Q: The target is a RusA family crossover junction endodeoxyribonuclease from Caulobacteraceae bacterium, and the binder is a small designed protein. Every structure and outcome discussed here is computed, not measured, so real binding could turn out differently.

Target sequence: MRENPFDPCRRCNVPTVTLTIPGKPYAKARPRFSRKTGRAYDPKENVKAKASIGTIALPHFPRPITGPVWLNVICVFEVPKSWPKKRRAAALGGPHTSKPDCDNVVKSIKDGLTRIAWADDAQVWRETTIKTWGETASTTVTIMWDDAL

Starting binder sequence: GVAAQMERIKAALSKPVLDYDELIGLYWEFRRLVNEDAPGDERAQLMIKYMPIFLERLKEIQQ

Co-folded model of the target and the binder:
């Protein structure tokens, strides 16, 4: 007997938070080296990205998630206005296949959620990241977990 | 106990310069204190009082 894929009871009690981060999807930059201290440090842009994500996330997590997390990230890059009209139209909704890499965007997202949404990135057991072209740049982060545990 | 730890967190949150790692560390300490140590009848009041402060300091870092 085939289960109804739209049965709301299969999705009852699956807590979900969706965050929309405006602007160009941000990719975590490599650590920089300080000749003054002899140590690696986090560039200002990484820190500002973490703070921006945290500002959006903080009201959504009055209690941090303690169990397994499923993370989905949708990156939308603005089609350049300098492109010819035909090229812009062909790109919309399609795959974005240039830098930055998906994994670097996910690293930035996870950094901003650590010790706000969860204690440790290891809690993320399943993740999906896509990059696509669109009219307005944004990053949509969907966080799903199971409260039963 | 709880009162002393909250006073330390409050004082640290009032510093004129507070970097991201300090702020998130303080936030994590605050959340553990509220969830694990504070009496149940005080938890909501602590959240109402301090969450806006944490949010404000985080906004300052993002500019």
């Amino acid at each position: 007997m085939r289960e109804n894929p739209f049965d709301p009871c299969r999705r009852c009690n699956v807590p979900t938070v969706t965050l929309t981060i405006p602007g160009k999807p941000y990719a975590k930059a490599r650590p920089r080296f300080s000749r003054k201290t002899g140590r690696a440090y986090d560039p200002k842009e990484n820190v500002k990205a973490k703070a921006s994500i945290g500002t959006i996330a903080l009201p959504h997590f009055p209690r941090p998630i303690t169990g397994p997390v499923w993370l989905n990230v949708i990156c939308v890059f603005e089609v350049p206005k300098s492109w010819p009209k035909k090229r812009r139209a062909a790109a919309l909704g399609g795959p974005h296949t240039s830098k930055p890499d998906c994994d670097n965007v996910v690293k930035s997202i996870k950094d901003g959620l650590t010790r706000i949404a969860w204690a440790d990135d290891a809690q993320v057991w399943r993740e999906t990241t896509i990059k696509t072209w669109g009219e307005t740049a944004s990053t949509t982060v969907t966080i799903m977990w199971d409260d039963a545990l | 106990g709880v009162a002393a730890q909250m006073e330390r967190i409050k004082a640290a949150l009032s510093k004129p310069v507070l970097d991201y790692d300090e702020l998130i560390g303080l936030y994590w300490e605050f959340r553990r204190l509220v969830n694990e140590d504070a009496p149940g009848d005080e938890r909501a009041q602590l959240m109402i009082k301090y969450m806006p402060i944490f949010l404000e300091r985080l906004k300052e870092i993002q500019q």

The starting design is the first running best. The first candidate makes three replacements in the binder: I24->V and N35->Y in helix 2, and K59->D in helix 3. How does it fare?

A: It is far less likely to bind, by the model, so the starting design stays. I24 lies against the target's R115 and I116, N35 only grazes R63 and P64, and K59 rests on T55. With all three changed, the model finds no placement it trusts. K59->D reverses a charge, which may matter, but the three effects can't be separated.

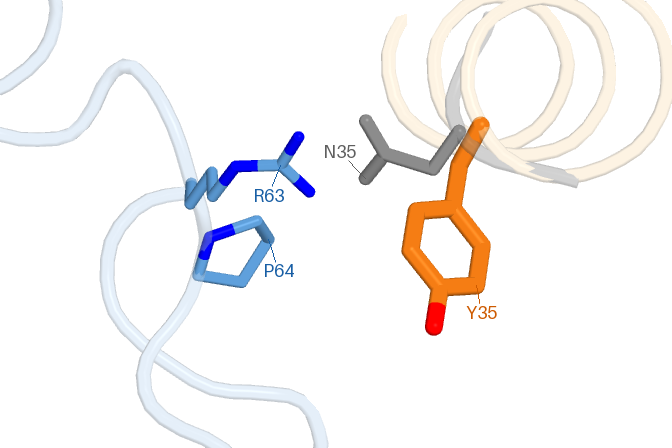
Close-up of N35->Y laid onto the earlier design's pose, with the old side chain in gray, the new one in orange and the target's R63 and P64 in blue. Dashes in these pictures mark polar contacts in a single prediction; the text counts only contacts that most of the models share.

Q: The next candidate has one replacement at that same helix 3 position, K59->Y. What does an aromatic ring do there?

A: This candidate is predicted to bind far more weakly, and K59 stays. The lysine's contact with the target's T55 gives way to an interface the model can't place with confidence. Tyrosine swaps a flexible, charged chain for a bulky ring, and that is probably a poor exchange here, though the contacts alone don't explain so large a drop.

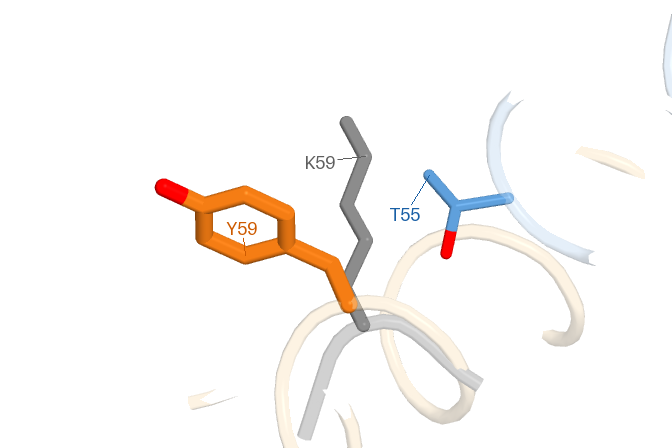
Close-up of K59->Y beside the target's T55.

Q: Near the end of helix 3, Q62 touches the target's A51 and S52 and hydrogen-bonds to T55. What if the replacement is Q62->A?

A: The model expects tighter binding, and A62 is carried forward into the running best. Alanine keeps the contacts with A51 and S52 but gives up the hydrogen bond to T55. A likely reason is that a small, nonpolar side chain suits this close contact better than a longer polar one.

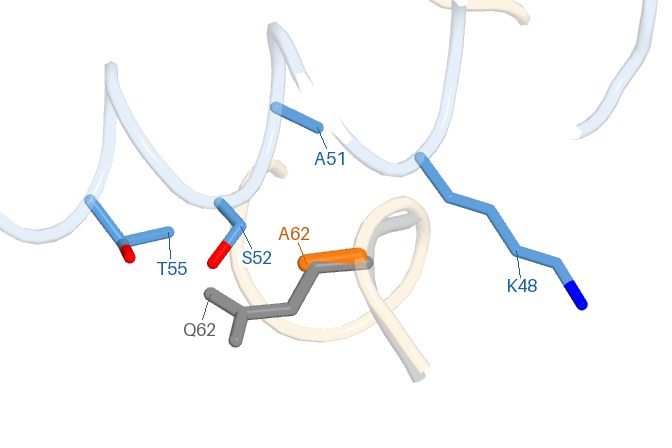
Close-up of Q62->A with the target's K48, A51, S52 and T55.

Q: Now L55->V, also in helix 3. Leucine here reaches two target residues, T55 and L58. Is valine enough?

A: No, by the model: this candidate is less likely to bind, and L55 stays. Valine still meets the target's L58 but loses T55. It is the shorter side chain, so it probably fills less of the space between the helices.

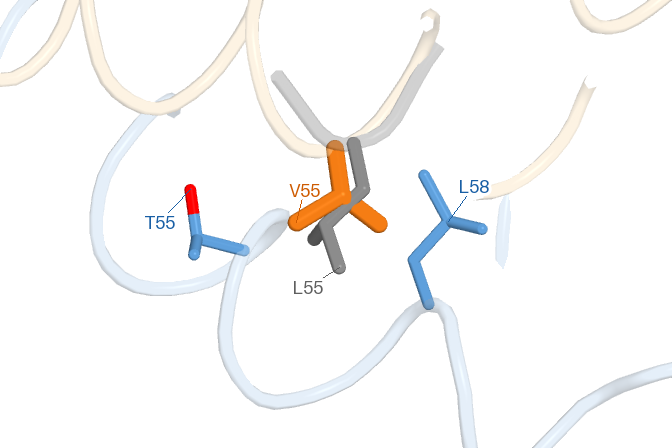
Close-up of L55->V with the target's T55 and L58.

Q: On helix 2, Y20 sits against the target's V47, K50 and A51. The replacement is Y20->E, which puts a negative charge near a lysine. Does that help?

A: It is predicted to bind far more weakly, so Y20 stays. The model can no longer settle the binder on this surface. Any attraction to K50 apparently doesn't make up for the lost ring, which also covers the nonpolar V47 and A51.

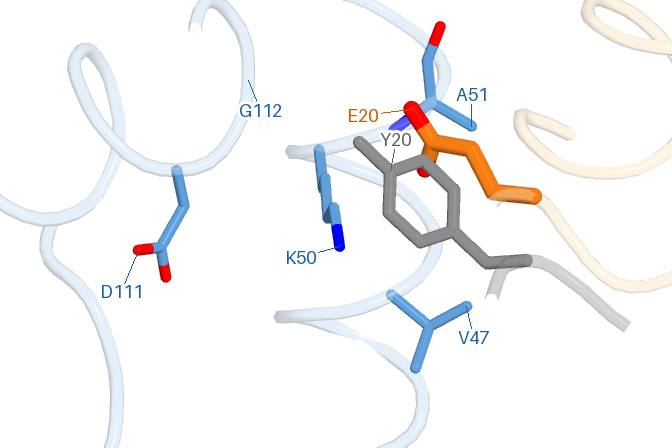
Close-up of Y20->E with the target's V47, K50, A51, D111 and G112.

Q: The following candidate combines Y20->D and W28->Y in helix 2 with L55->E in helix 3. W28 lies over the target's P64, R115 and A119. What happens?

A: Binding becomes far less likely, by the model, and none of the three is kept. No dependable pose remains, so contacts can't be compared. Two of the replacements put acids where larger, less polar side chains had met the target, a plausible problem, but the share owed to W28->Y is unknown.

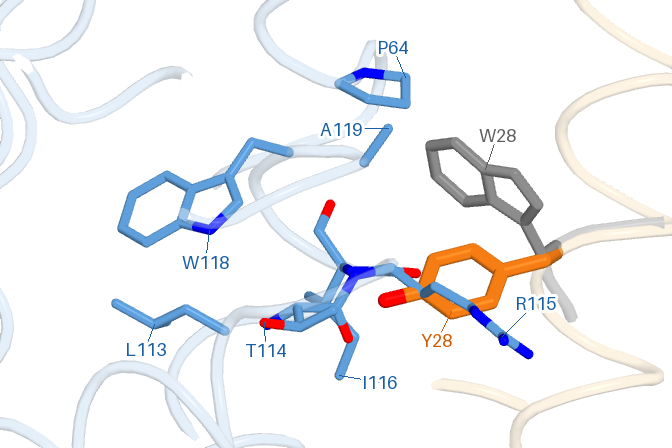
Close-up of W28->Y laid onto the earlier design's pose, with the target's P64, L113, T114, R115, I116, W118 and A119.

Q: Back to position 59, this time with the positive charge kept: K59->R alone. Is there a difference?

A: Hardly any: predicted binding is about the same, and the running best keeps K59. Arginine touches the target's T55 just as lysine did. Both are long and positively charged, which probably explains why they are interchangeable here.

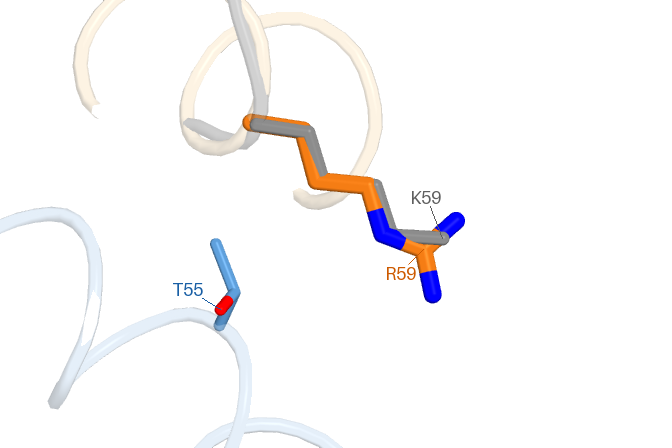
Close-up of K59->R beside the target's T55.

Q: Next come I24->K and W28->K in helix 2, together with M51->F in helix 3, where M51 meets the target's L58. How does this candidate do?

A: It is predicted to bind far more weakly, and the running best is unchanged. The pose is lost. Both I24 and W28 touch the target's R115, so two new lysines would bring positive charge towards positive charge. That is a likely cause, though M51->F can't be cleared.

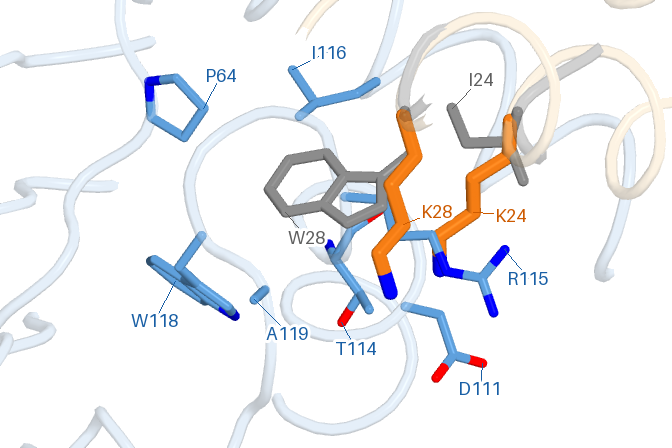
Close-up of W28->K and I24->K laid onto the earlier design's pose, with the target's P64, D111, T114, R115, I116, W118 and A119.

Q: The next set sits at the end of the binder: L58->H, K59->L and Q63->D. L58 contacts the target's A51, G54 and T55, and the backbone of Q63 hydrogen-bonds to K48. What is the result?

A: The model rates this candidate far less likely to bind, and all three original residues stay. It offers no reliable pose. Histidine is more polar than the leucine it replaces against A51, which may hurt, but the other two replacements could be just as responsible.

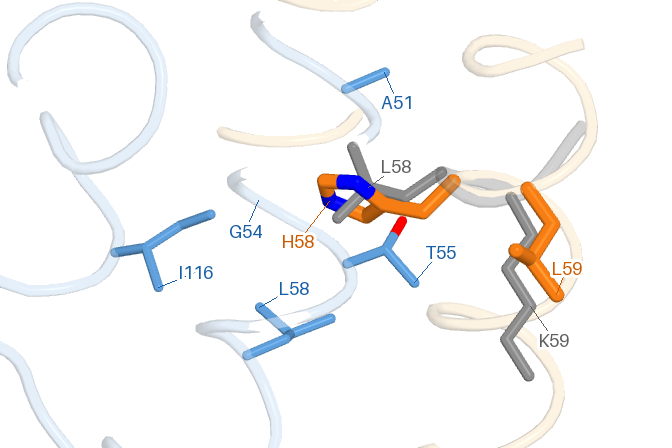
Close-up of L58->H and K59->L with the target's A51, G54, T55, L58 and I116.

Q: Another triple: M51->L, L55->E and Q63->H. Does this one hold together?

A: The pose holds, but it is predicted to bind more weakly, so nothing is carried forward. L51 keeps the methionine's contact with the target's L58. E55 still meets L58 but loses T55, and H63 sits only at the edge of K48, without the backbone hydrogen bond. A charged group against L58 is a plausible weakness, but it isn't isolated.

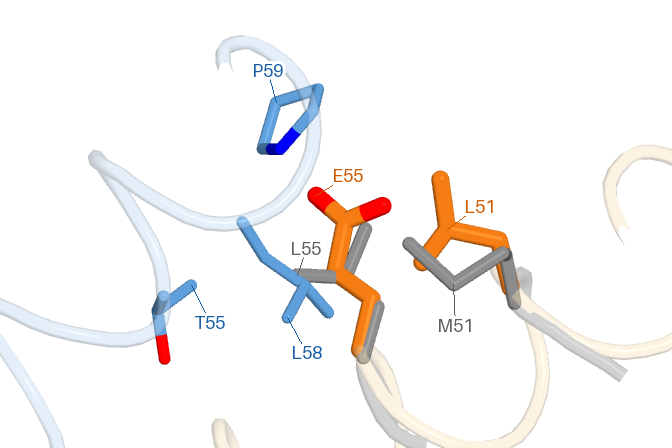
Close-up of L55->E and M51->L with the target's T55, L58 and P59.

Q: I61, in helix 3, rests on the target's A51. What does the slightly smaller I61->V do?

A: Predicted binding barely moves, and I61 stays in the running best. Valine makes the same contact with A51. The two side chains are similar in shape and equally nonpolar, so this spot probably tolerates either.

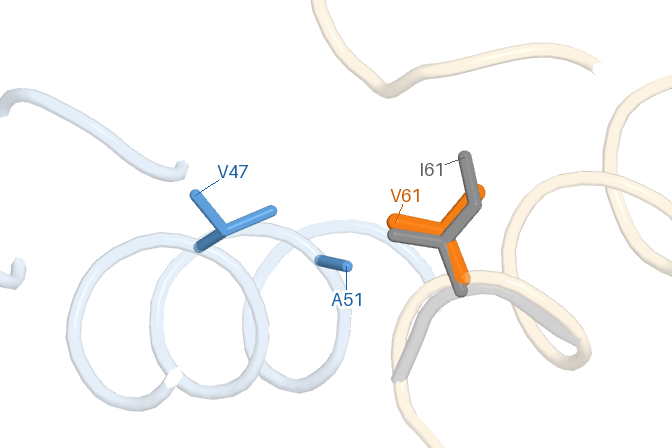
Close-up of I61->V, with the old binder laid onto the new pose and the target's V47 and A51 drawn.

Q: The next candidate changes W28->Q in helix 2, and M47->F and K59->R in helix 3. M47 touches the target's P62. What does the model say?

A: It is more likely to bind, by the model, and Q28, F47 and R59 all join the running best. Q28 gives up P64 and A119 but hydrogen-bonds to the target's R115. F47 keeps P62, and R59 keeps T55.

Nearby, D21 gains a salt bridge and a backbone hydrogen bond to R115, and Y27 gains a hydrogen bond to the backbone of F61. Y20 loses V47, and R31 loses its bond to the backbone of P62. The new polar links to R115 may explain the gain, but Q28 and F47 are never tested apart.

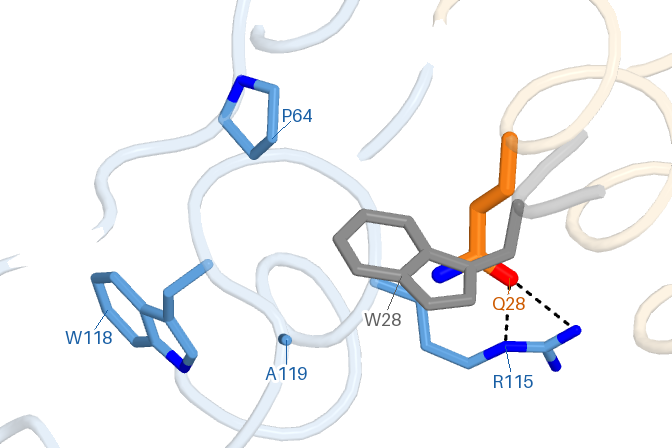
Close-up of W28->Q with the target's P64, R115, W118 and A119.

Q: From this running best, the next replacements are I24->Q and R31->Y in helix 2 and A62->E in helix 3. R31 hydrogen-bonds to the backbone of the target's F61, R115 and I116, and lies against P62, R63 and P64. Can it be replaced?

A: Not in this combination: predicted binding is far weaker, and the running best stands. The model commits to no pose. Tyrosine can't match arginine's several hydrogen bonds, a probable loss, while A62->E puts a larger, charged group in a close contact. The blame can't be divided.

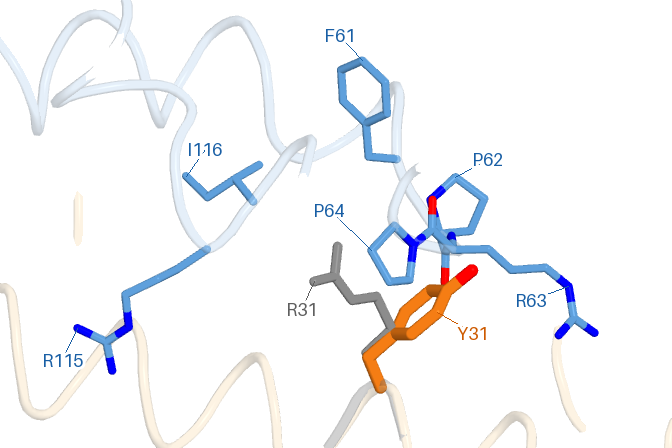
Close-up of R31->Y laid onto the earlier design's pose, with the target's F61, P62, R63, P64, R115 and I116.

Q: What about Y27->I, L58->V and A62->S together?

A: This candidate is far less likely to bind, by the model, and is dropped. I27 keeps the target's L58 but has no hydroxyl to bond with the backbone of F61. V58 loses G54, while S62 keeps both A51 and S52.

Elsewhere, D21 loses its backbone hydrogen bond to R115 and R31 loses R63, while Y20 regains V47 and R31 gains a contact with I116. The missing tyrosine bond may contribute, but the contacts don't fully account for such a large fall.

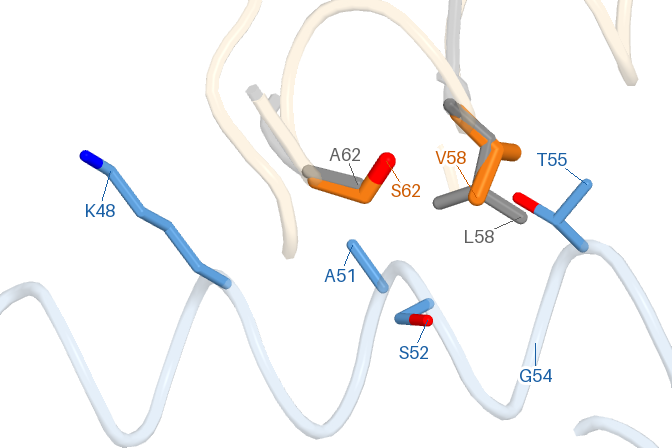
Close-up of L58->V and A62->S with the target's K48, A51, S52, G54 and T55.

Q: Now R31 alone, with R31->Q. Glutamine can still form hydrogen bonds. Is that sufficient?

A: It is not, according to the model, which predicts far weaker binding; R31 stays. Q31 bonds to the backbone of the target's F61 and P62 and touches P62, but loses R115, I116, R63 and P64. The whole binder also shifts. Glutamine is shorter and uncharged, so it probably can't span the same set of partners.

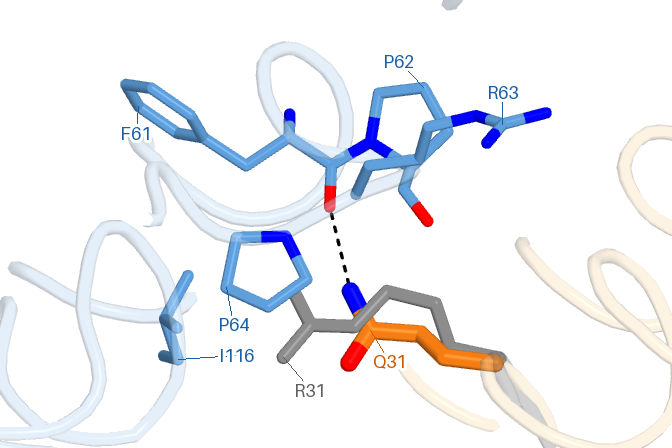
Close-up of R31->Q, with the old binder laid onto the new pose and the target's F61, P62, R63, P64 and I116 drawn.

Q: The next candidate pairs Q28->E with L58->V and I61->Y. An acid at 28 would face the target's R115. Does it pay off?

A: Overall, this candidate is predicted to bind more weakly, and the running best is kept. E28 does form a salt bridge with R115, but D21 loses its own. V58 keeps all of L58's contacts. Y61 trades A51 for V47, and Q63 loses its backbone bond to K48, although Y20 gains V47 and a hydrogen bond to the backbone of K50. One acid may simply be taking over the other's role, leaving little net gain.

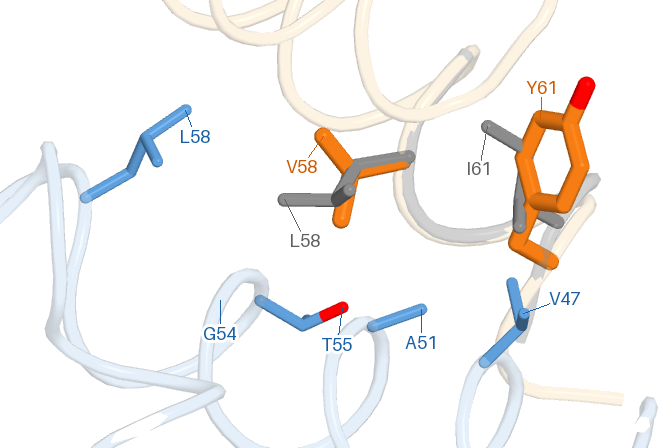
Close-up of L58->V and I61->Y with the target's V47, A51, G54, T55 and L58.

Q: Then D21->P, R31->K and A62->E. Lysine at least keeps the charge at 31. What follows?

A: Binding is predicted to be far weaker, and all three are rejected. No trustworthy pose is left. Proline tends to disrupt helices and removes the acid that pairs with the target's R115, which is a likely fault. Whether lysine could serve at 31 remains open.

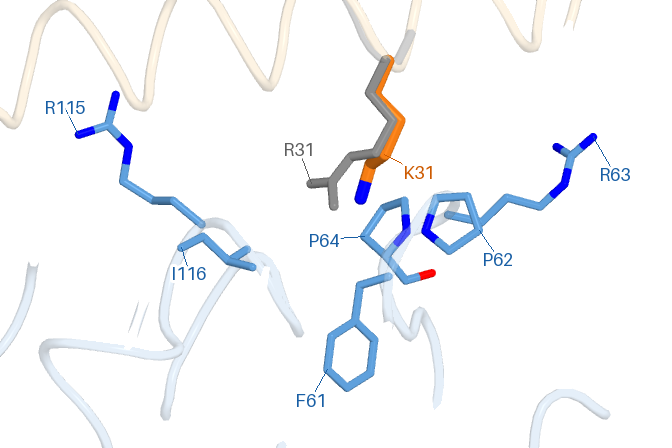
Close-up of R31->K laid onto the earlier design's pose, with the target's F61, P62, R63, P64, R115 and I116.

Q: And Y20->H with L55->G and L58->P?

A: That is far less likely to bind, by the model, so the running best is unchanged. The predicted interface falls apart. Glycine has no side chain to meet the target's T55, L58 and P59, and both glycine and proline tend to weaken helices, a probable cause. Y20->H can't be judged separately.

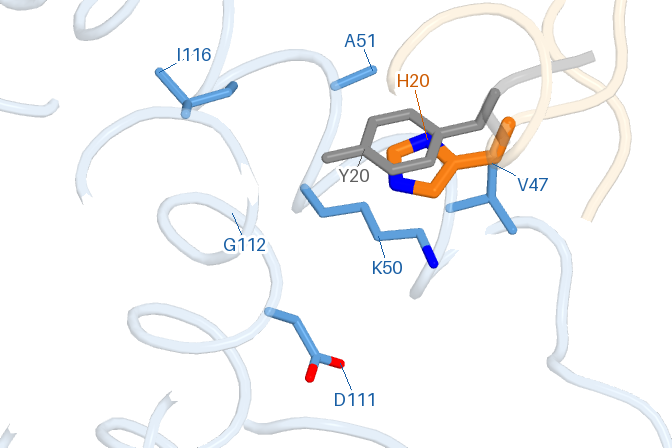
Close-up of Y20->H laid onto the earlier design's pose, with the target's V47, K50, A51, D111, G112 and I116.

Q: Which design is the overall best?

A: It is the one carrying W28->Q, M47->F, K59->R and Q62->A, predicted to bind far more tightly than the starting design, with a confident modelled interface.

Final binder sequence: GVAAQMERIKAALSKPVLDYDELIGLYQEFRRLVNEDAPGDERAQLFIKYMPIFLERLREIAQ

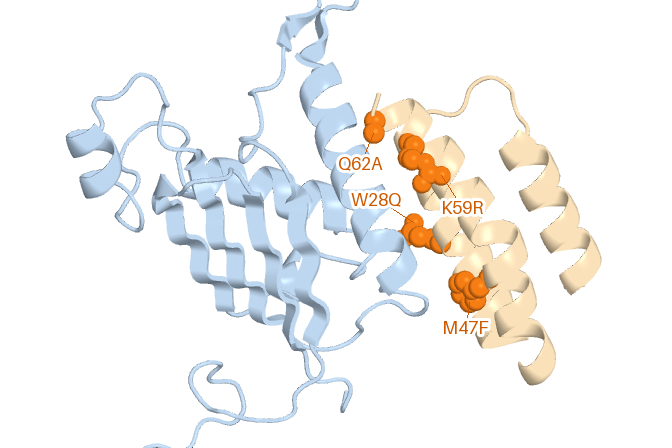
The whole final complex, with the target in pale blue, the binder in pale orange and the side chains that differ from the start as orange spheres.

Q: So what does this target want from a binder?

A: The predictions favor two helices with different jobs. On helix 2, R31 looks hardest to replace: it needs length, charge and hydrogen bonding to reach the loops around the target's F61 to P64 and R115 to I116. Y20 should stay a large aromatic, since an acid there fails even alone. Near R115, D21 and a polar Q28 look favorable, and added positive charge looks risky.

On helix 3, L55 should stay a full-sized leucine. Position 61 accepts isoleucine or valine, and position 62 favors small alanine over glutamine. Position 59 accepts lysine or arginine but not tyrosine. L58 and Y27 look useful, but their replacements were tested only in groups, so that advice is weaker. The same goes for avoiding acids at 55 and 62, and helix-breaking residues within either helix.